# Mutating a nanobody against Sigma 54 modulation protein

The target is Sigma 54 modulation protein from Myxococcus xanthus.

Target sequence: MNRALQITYRGMETSEALSEHIRDHAGKLEQFYDGIVGCHVVVEEPHRHKQHGRHFHVRVDVSVPGRNIVASRDPQARTGHEDAYQAVTEAFDAARRQLQHYADALNTHHG

Starting nanobody, numbered sequentially along its chain: QVQLVESGGGLVQAGGSLRLSCAVSGRTDNIYRMGWFRQAPGKEREFVATIGRSNGYTLYADSVKGRFTISRDTAKNMVFLQMNSLKIEDTALYYCAVLVIDYDEDEGEVTESDYWGQGTQVTVSS

Folding the sequences together gives this model.
């Protein structure tokens, strides 16, 4: 059985809309590379007590045979309600690029 | 730590019926929702129906309303999809899925985990 996705919210409330955004990205990543064993996304909002400028950190950890591919984004304090969505998108884009390199390396070392 | 096994797929003529079953085993006490999704060749996986584990709230995709019925047996941790008035466009690989929610009191974290079965094929012929 594939364990496709875990989403952890730390220091913030869950969001159905954000979770769906994450699920869309994870699904596209699985279509990109079918050797994925699991995916764990952590979304956190440190310093939540500030009055403005919500800051989000997103980590995408993609498990493949033999290693984990980790990408994270900590958007530099831009204002706006879309920071978490952008951070998710950017983290998944970075994970996809790293996954491409991993897949390319397997083709080079294929026994 | 959740295992899902689908059954009940097959070949059926348009207008016919099938009942899909999904047995859920392993740690089941934190299952929040159960449901069915499907994927036709060359298409993205799409939502079909969900049911709340504890109180049975159901939600259906517009394309299946009135024809499909989701149900569950909480004592046996099973979920079912009764499919009536089947159409050729219902042909797809049907996946059972569960959403698990874990609360970590020590870390102040909430983790949502999606678990999927391997799927059962439904083929509707004219």
């Amino acid at each position: 059985m594939n364990r496709a996705l875990q989403i952890t919210y730390r220091g913030m409330e869950t969001s159905e809309a954000l979770s769906e955004h994450i699920r869309d990205h994870a699904g596209k990543l699985e279509q990109f590379y079918d050797g994925i064993v699991g995916c764990h996304v952590v979304v956190e909002e440190p310093h939540r007590h500030k009055q403005h400028g919500r800051h989000f950190h997103v980590r995408v950890d993609v498990s493949v045979p033999g290693r984990n591919i980790v990408a994270s984004r900590d958007p530099q304090a831009r204002t706006g309600h879309e920071d978490a969505y952008q951070a998710v998108t950017e983290a998944f884009d970075a994970a996809r690029r790293q996954l491409q390199h991993y897949a390319d390396a397997l083709n080079t070392h294929h026994g | 730590q959740v295992q899902l096994v689908e059954s009940g797929g097959g070949l059926v003529q348009a207008g016919g019926s099938l009942r899909l079953s999904c047995a859920v085993s392993g740690r089941t006490d934190n299952i929040y929702r159960m449901g069915w999704f499907r994927q036709a060749p060359g298409k993205e996986r799409e939502f079909v129906a969900t049911i709340g584990r504890s109180n049975g709230y159901t939600l259906y995709a517009d394309s299946v309303k009135g024809r499909f019925t989701i149900s569950r047996d909480t004592a046996k941790n099973m979920v079912f999809l009764q499919m009536n008035s089947l159409k050729i466009e219902d042909t797809a690989l049907y996946y059972c899925a569960v959403l698990v929610i874990d609360y970590d009191e020590d870390e102040g974290e909430v983790t949502e985990s999606d678990y999927w079965g391997q799927g059962t094929q439904v083929t509707v012929s004219s």

All structures and effects described here are computed, not measured by experiment.

## 1. E109D, S113Y, Y115E

Is the candidate with binder mutations E109D, S113Y and Y115E predicted to raise affinity, lower it or leave it alone?

It is predicted to lower affinity greatly, so the starting design stays. In the original CDR3 loop, E109 forms a salt bridge with target R10, while S113 and Y115 hydrogen-bond to target Q6 and R3 respectively. The candidate has no reliable pose, so the fate of each contact is unknown.

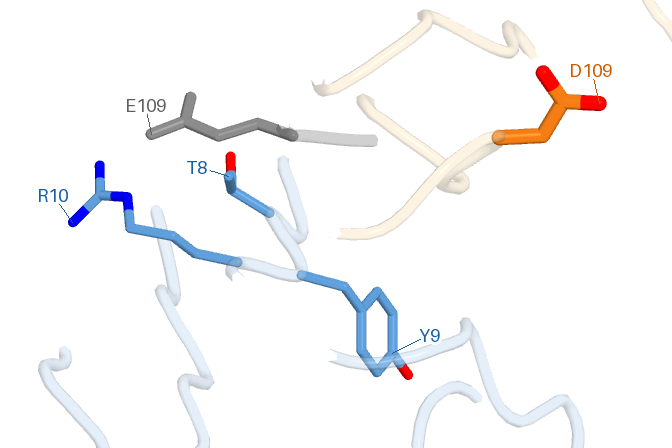
E109D overlaid on the earlier pose, with the old side chain gray, the new one orange and target T8, Y9 and R10 blue. Only one of the repeated predictions is pictured each time, with dashes for its possible hydrogen bonds; the discussion ignores those that don't recur across predictions.

## 2. G52R, G108D, V110T

Which tag fits predicted binding with G52R, G108D and V110T: better, worse or tie?

Better, by a wide margin. Binder G108 only grazes the target, whereas D108 makes a backbone hydrogen bond with target G11, perhaps because replacing glycine steadies the loop. Binder T110 keeps valine's backbone bond to target Y9 and its packing against target T14. Position 52, in CDR2, makes no lasting contact either way.

Elsewhere, binder R33 gains a salt bridge with target E20 but approaches the like-charged target R23, and binder T111 stops packing against target T8. No mutation can be credited alone, and all three carry forward.

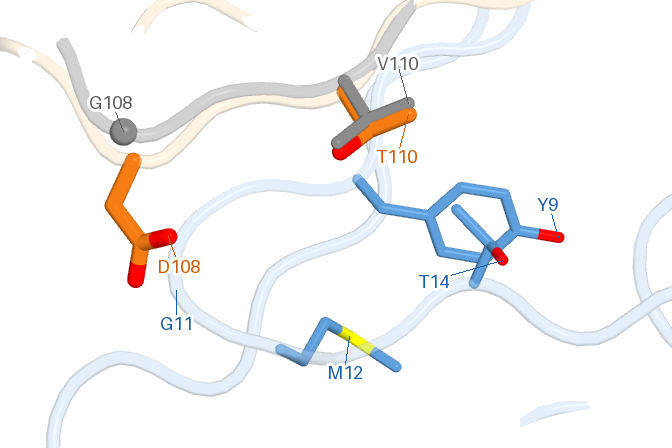
V110T and G108D with target Y9, G11, M12 and T14.

## 3. L99E, D108Q, T110Y

Would L99E, D108Q and T110Y make the nanobody bind less well than the best design so far?

Yes, it is predicted to bind far less well. Binder E99 gains a salt bridge with target R23, and Y110 adds packing against target E13, but Q108 loses the backbone bond to target G11. That bond may matter more than the added contacts.

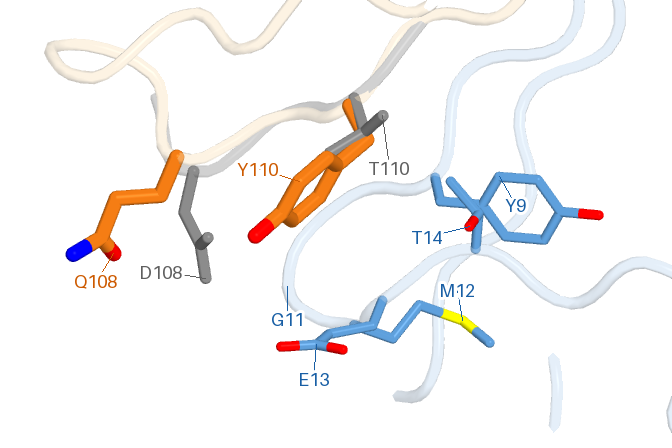
T110Y and D108Q with target Y9, G11, E13 and T14.

## 4. T110L, E112I, D114Q

What do T110L, E112I and D114Q do to binding?

They severely impair predicted binding. Binder E112 and D114 both form salt bridges with target R23, and neither replacement is charged. Losing both acids is a plausible cause, though the candidate cannot be placed with confidence.

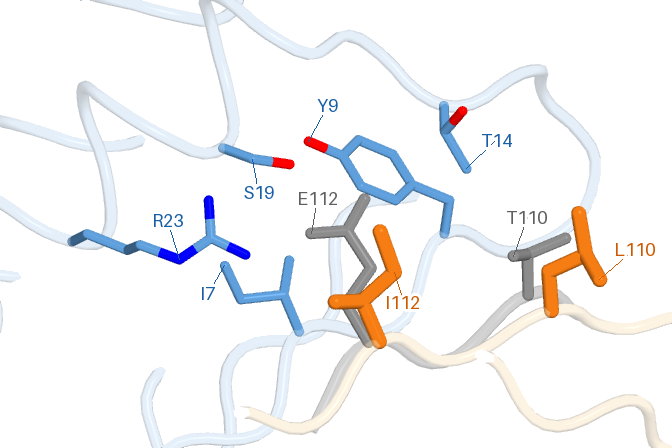
E112I and T110L overlaid on the earlier pose, near target Y9, S19 and R23.

## 5. D108E, E109L, T111W

Do D108E, E109L and T111W count as affinity-enhancing, affinity-reducing or neutral?

They are predicted to be strongly affinity-reducing. No dependable pose emerges, but leucine cannot replace binder E109's salt bridge with target R10, and tryptophan may be too bulky where binder T111 hydrogen-bonds to target T8.

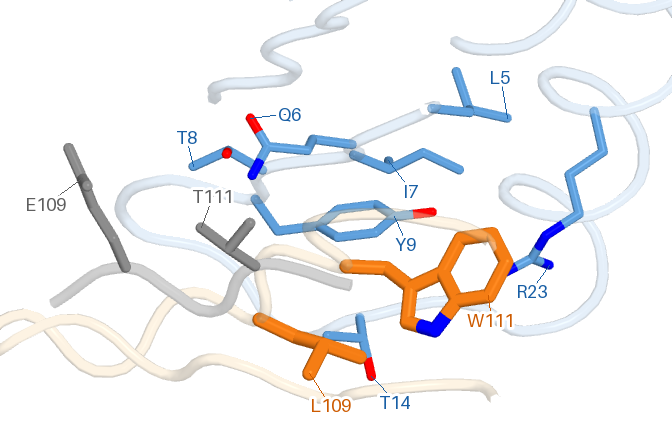
E109L and T111W overlaid on the earlier pose, near target Q6, T8 and Y9.

## 6. D102T, E112L

Is the candidate with D102T and E112L better, worse or tied?

Its predicted binding is better. Binder L112 gives up glutamate's hydrogen bond to target S19 and salt bridge with target R23, keeps the backbone bond to target I7, and now packs against target Y9. Binder R33 also loses its bridge to target E20.

Nonpolar contact with the tyrosine may outweigh these polar losses. Binder position 102 has no stable target contact before or after, although an indirect contribution remains possible. Both mutations carry forward.

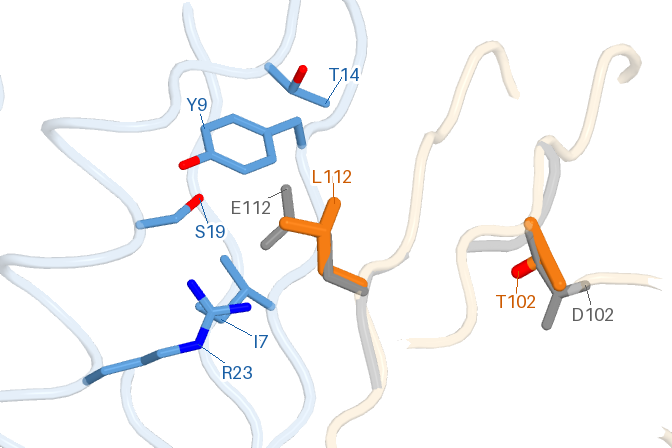
E112L and D102T with target I7, Y9, S19 and R23.

## 7. T110M, D114W

Would the T110M and D114W candidate bind more weakly than the best design so far?

Yes, much more weakly in the prediction. Tryptophan removes the charge that pairs binder D114 with target R23, and methionine puts a longer chain beside target T14. Either could hurt, and the pose is too uncertain to tell which.

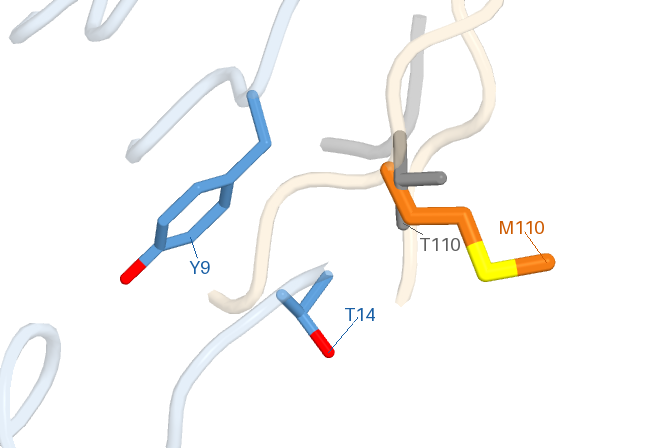
T110M overlaid on the earlier pose, near target Y9 and T14.

## 8. E109Y, D114L

How do E109Y and D114L affect binding?

Computed binding falls sharply, and no trustworthy pose is found. The mutations remove the acids that pair with target R10 and R23, suggesting that these salt bridges help hold CDR3 along the target's strand.

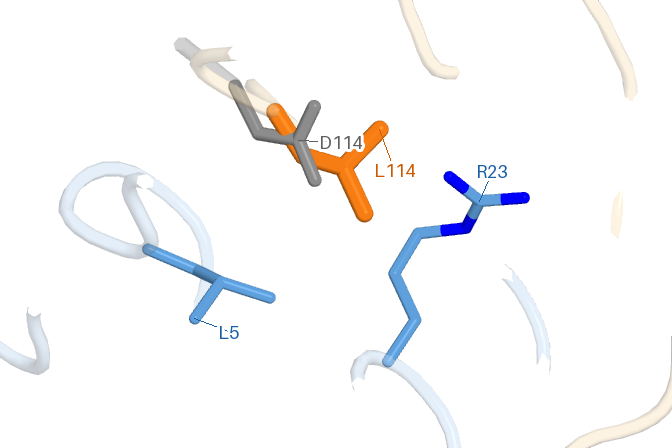
D114L with target L5 and R23.

## 9. T110I, L112I, S113M

Do T110I, L112I and S113M enhance affinity, reduce it or make no difference?

They reduce predicted affinity. Both isoleucines preserve the earlier contacts, but binder M113 rests against target Q6 without serine's hydrogen bond. Neighbouring D114 also loses its backbone bond to target L5, so this end of the strand pairing may be loosening.

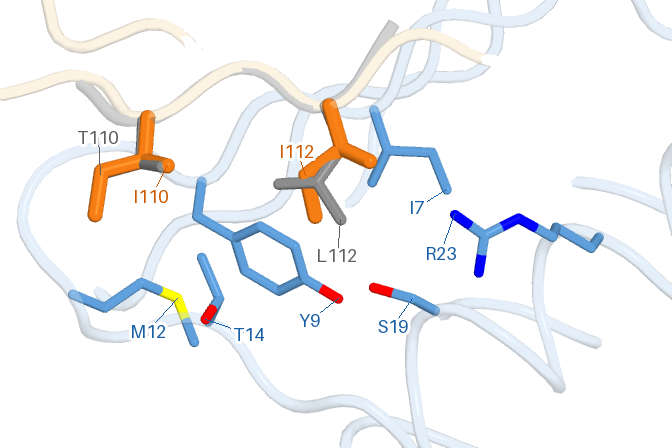
L112I and T110I with target I7, Y9 and T14.

## 10. L99F, S113P, D114S

Should L99F, S113P and D114S together be tagged better, worse or tie?

Worse, with a large drop in predicted binding and no settled pose. Proline cannot supply binder S113's hydrogen bond to target Q6 and may distort the strand. Serine at binder position 114 also lacks the charge to pair with target R23.

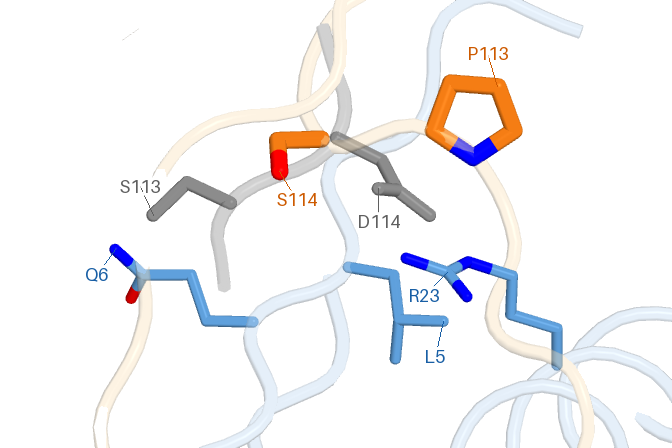
D114S and S113P overlaid on the earlier pose, near target L5, Q6 and R23.

## 11. S113Y, D114E

Would S113Y and D114E leave binding weaker than in the best design so far?

Yes, it is expected to be far weaker. Binder E114 retains the backbone bond to target L5 and the salt bridge with target R23, while Y113 trades a hydrogen bond to target Q6 for packing. Binder framework residues R45 and W116 stop packing against target M1. Preserving the charge is not enough here, perhaps because the larger side chains disturb the fit.

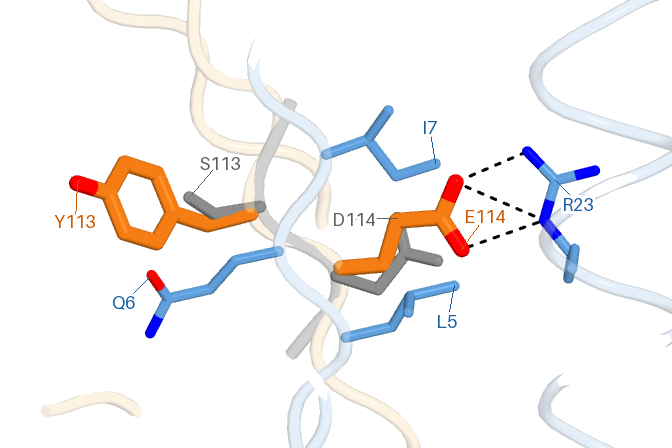
D114E and S113Y with target L5, Q6, I7 and R23.

## 12. R33A, T110V, S113Y

What happens to binding with R33A, T110V and S113Y?

Modelled binding is greatly impaired, and the pose is unresolved. Removing R33 from CDR1 relieves a close approach to the positive target R23 but sacrifices a salt bridge with target E16. The serine that bonds to target Q6 also goes, so the effect of restoring valine at binder position 110 cannot be separated out.

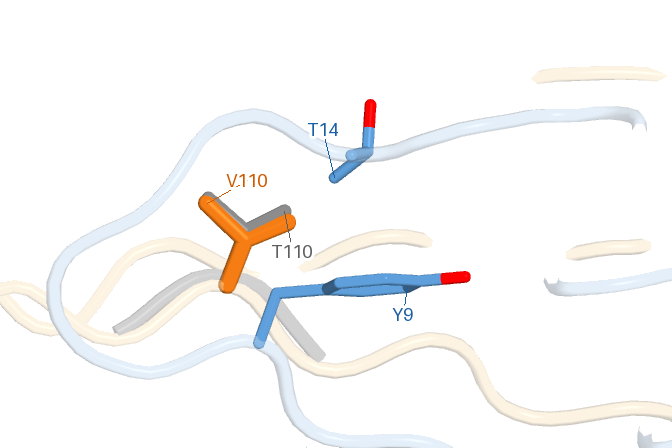
T110V with target Y9 and T14.

## 13. L99T, D108G, L112E

Is the combination of L99T, D108G and L112E affinity-enhancing, affinity-reducing or neutral?

It is affinity-reducing in the prediction. Binder E112 recovers its polar contacts with target S19 and R23 but loses leucine's packing against target Y9. Binder R33 and R52 gain salt bridges with target E20 and E16 respectively, while framework packing shifts around target M1 and N2.

Binder T99, like leucine, only brushes target R23. Binder G108 keeps the backbone bond to target G11, so that bond does not require aspartate. The result fits a preference for leucine at 112 without proving it.

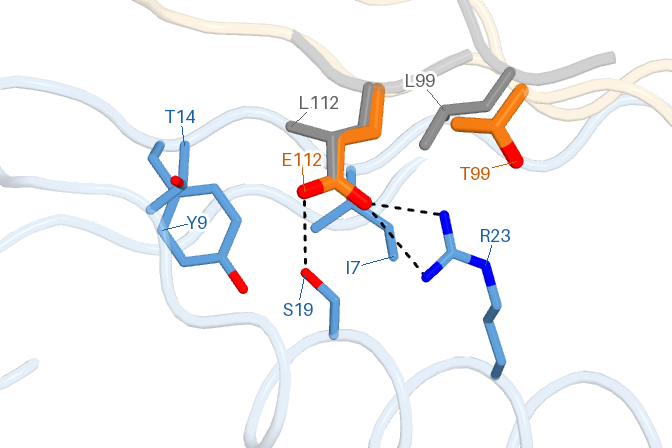
L112E and L99T with target I7, Y9, S19 and R23.

## 14. T111E, D114V

Do T111E and D114V come out better, worse or level?

Far worse for predicted binding, with no reliable placement on the target. Valine cannot form binder D114's salt bridge with target R23, and glutamate may be too long to reproduce binder T111's hydrogen bond to target T8.

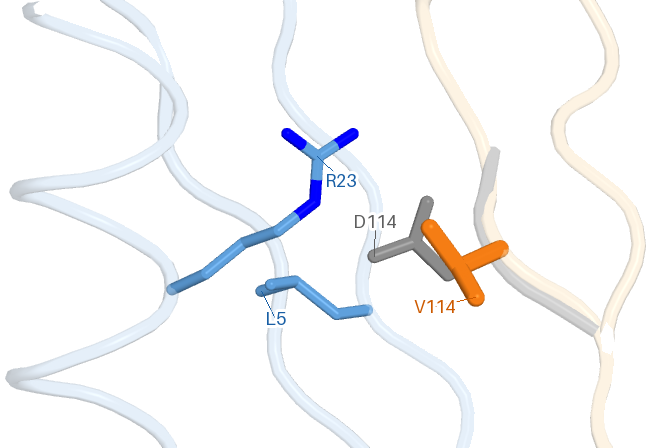
D114V overlaid on the earlier pose, near target L5 and R23.

## 15. D108Y, T111N

Would a candidate with D108Y and T111N bind less tightly than the best design so far?

Yes, it is predicted to bind much less tightly. Tyrosine adds bulk near target G11, and asparagine changes the hydrogen-bonding geometry offered to target T8. Without a credible pose, both explanations remain guesses.

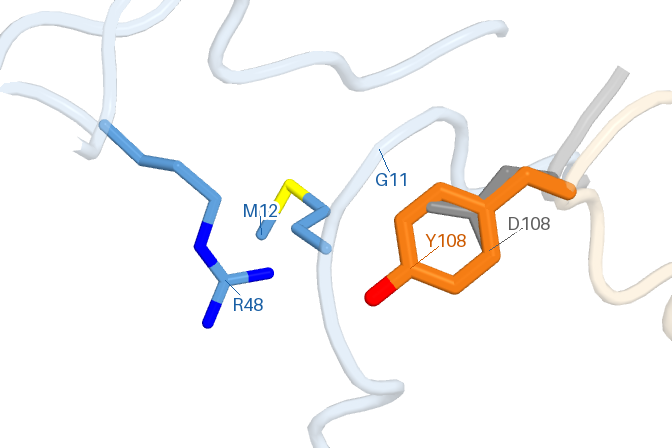
D108Y with target G11, M12 and R48.

## 16. L99F, E109S, L112M

What effect do L99F, E109S and L112M have on binding?

They weaken predicted binding greatly. Binder F99 gains packing against target R23, and M112 reaches target T14 as well as Y9. However, binder S109 loses the salt bridge with target R10 and the packing against target T8, and binder W116 no longer packs against target M1. Binder E107 picks up a bridge to target R10, apparently without making up the difference.

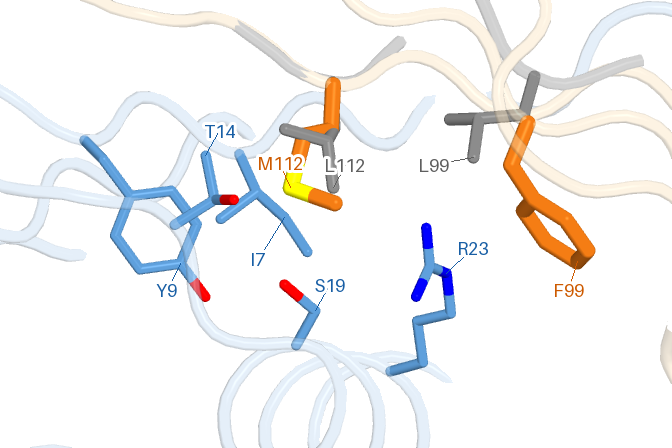
L112M and L99F with target Y9, T14 and R23.

## 17. T110F, L112H

Are T110F and L112H favorable, unfavorable or neutral for affinity?

They are highly unfavorable for computed affinity. The backbone bonds to target Y9 and I7 persist, as does the packing, and binder H112 even adds contact with target T14. The contacts do not explain the drop.

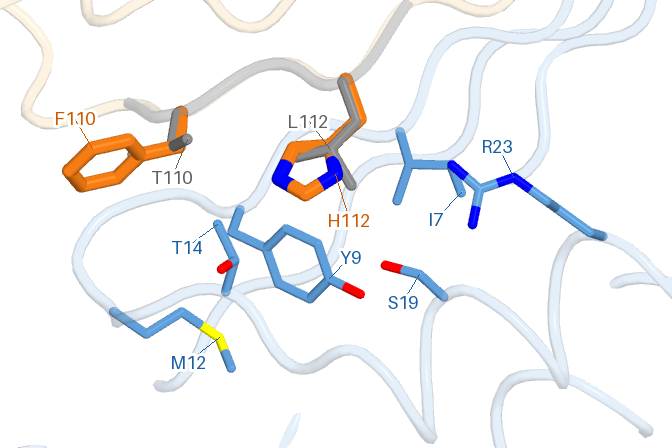
L112H and T110F with target I7, Y9 and T14.

## 18. D108S, T111N

Which describes the D108S and T111N candidate: better, worse or tie?

Much worse in predicted binding, with an uncertain pose. Serine is small, so bulk beside target G11 cannot be the explanation here. Sharing T111N with candidate 15 casts suspicion on the altered contact with target T8, but both candidates also lose binder D108.

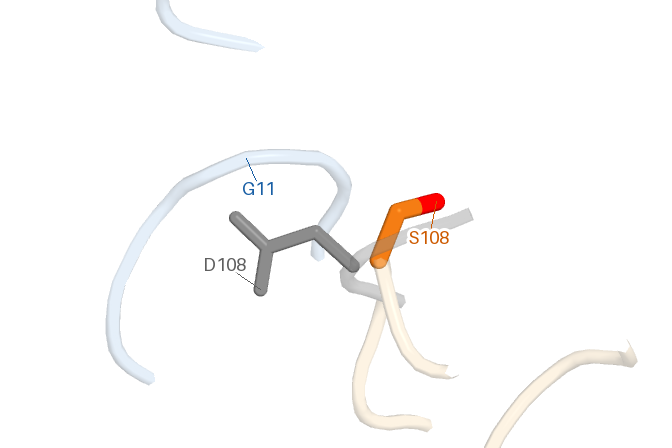
D108S overlaid on the earlier pose, near target G11.

## 19. L99I, T111R

Would the nanobody with L99I and T111R bind less well than the best design so far?

Yes, far less well as modelled. Binder I99 still only skims target R23, and R111 still hydrogen-bonds to target T8. Yet the pose shifts, binder L112 loses its packing against target Y9, and binder S113 loses its bond to target Q6. Accommodating the long arginine may displace its neighbours.

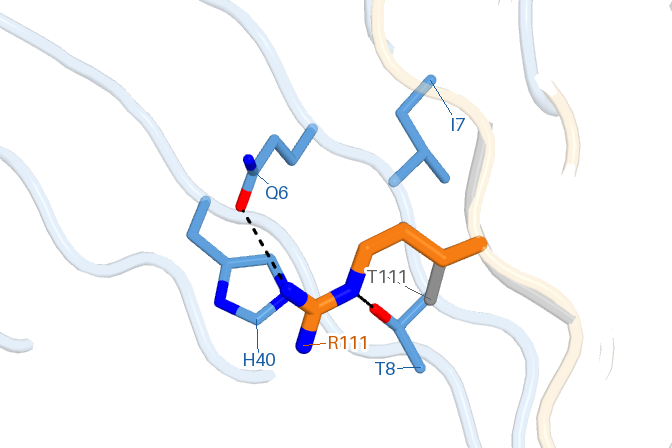
T111R with target Q6, I7, T8 and H40.

## What this target wants from a binder

The best design overall is candidate 6, which carries G52R, D102T, G108D, V110T and E112L. It is predicted to bind far better than the starting nanobody, and its interface is modelled with moderate confidence.

Final sequence: QVQLVESGGGLVQAGGSLRLSCAVSGRTDNIYRMGWFRQAPGKEREFVATIRRSNGYTLYADSVKGRFTISRDTAKNMVFLQMNSLKIEDTALYYCAVLVITYDEDEDETTLSDYWGQGTQVTVSS

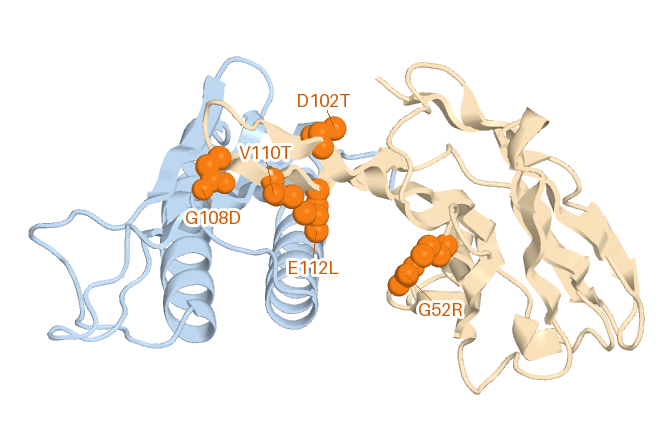
The final complex, with the target pale blue, the binder pale orange and side chains that differ from the start as orange spheres.

The predictions favor a CDR3 that lies along the target's N-terminal strand, with binder positions 108, 110, 112 and 114 making backbone hydrogen bonds to target G11, Y9, I7 and L5 respectively. Outside CDR3, binder R33 pairs with target E16, and framework residues R45, Y95 and W116 pack against target M1.

The favored binder side chains are aspartate at 108, glutamate at 109 for target R10, and aspartate at 114 for target R23. Small hydroxyl-bearing residues suit 110, 111 and 113, which meet target T14, T8 and Q6. Leucine suits 112, against target Y9.

The predictions disfavor candidates that remove or resize the acids at 109 and 114, put bulky residues at 108, 110, 111 or 113, or introduce proline into the paired strand. Extra salt bridges or packing do not guarantee better predicted binding. Because every candidate combines mutations, these preferences for individual positions remain inferences.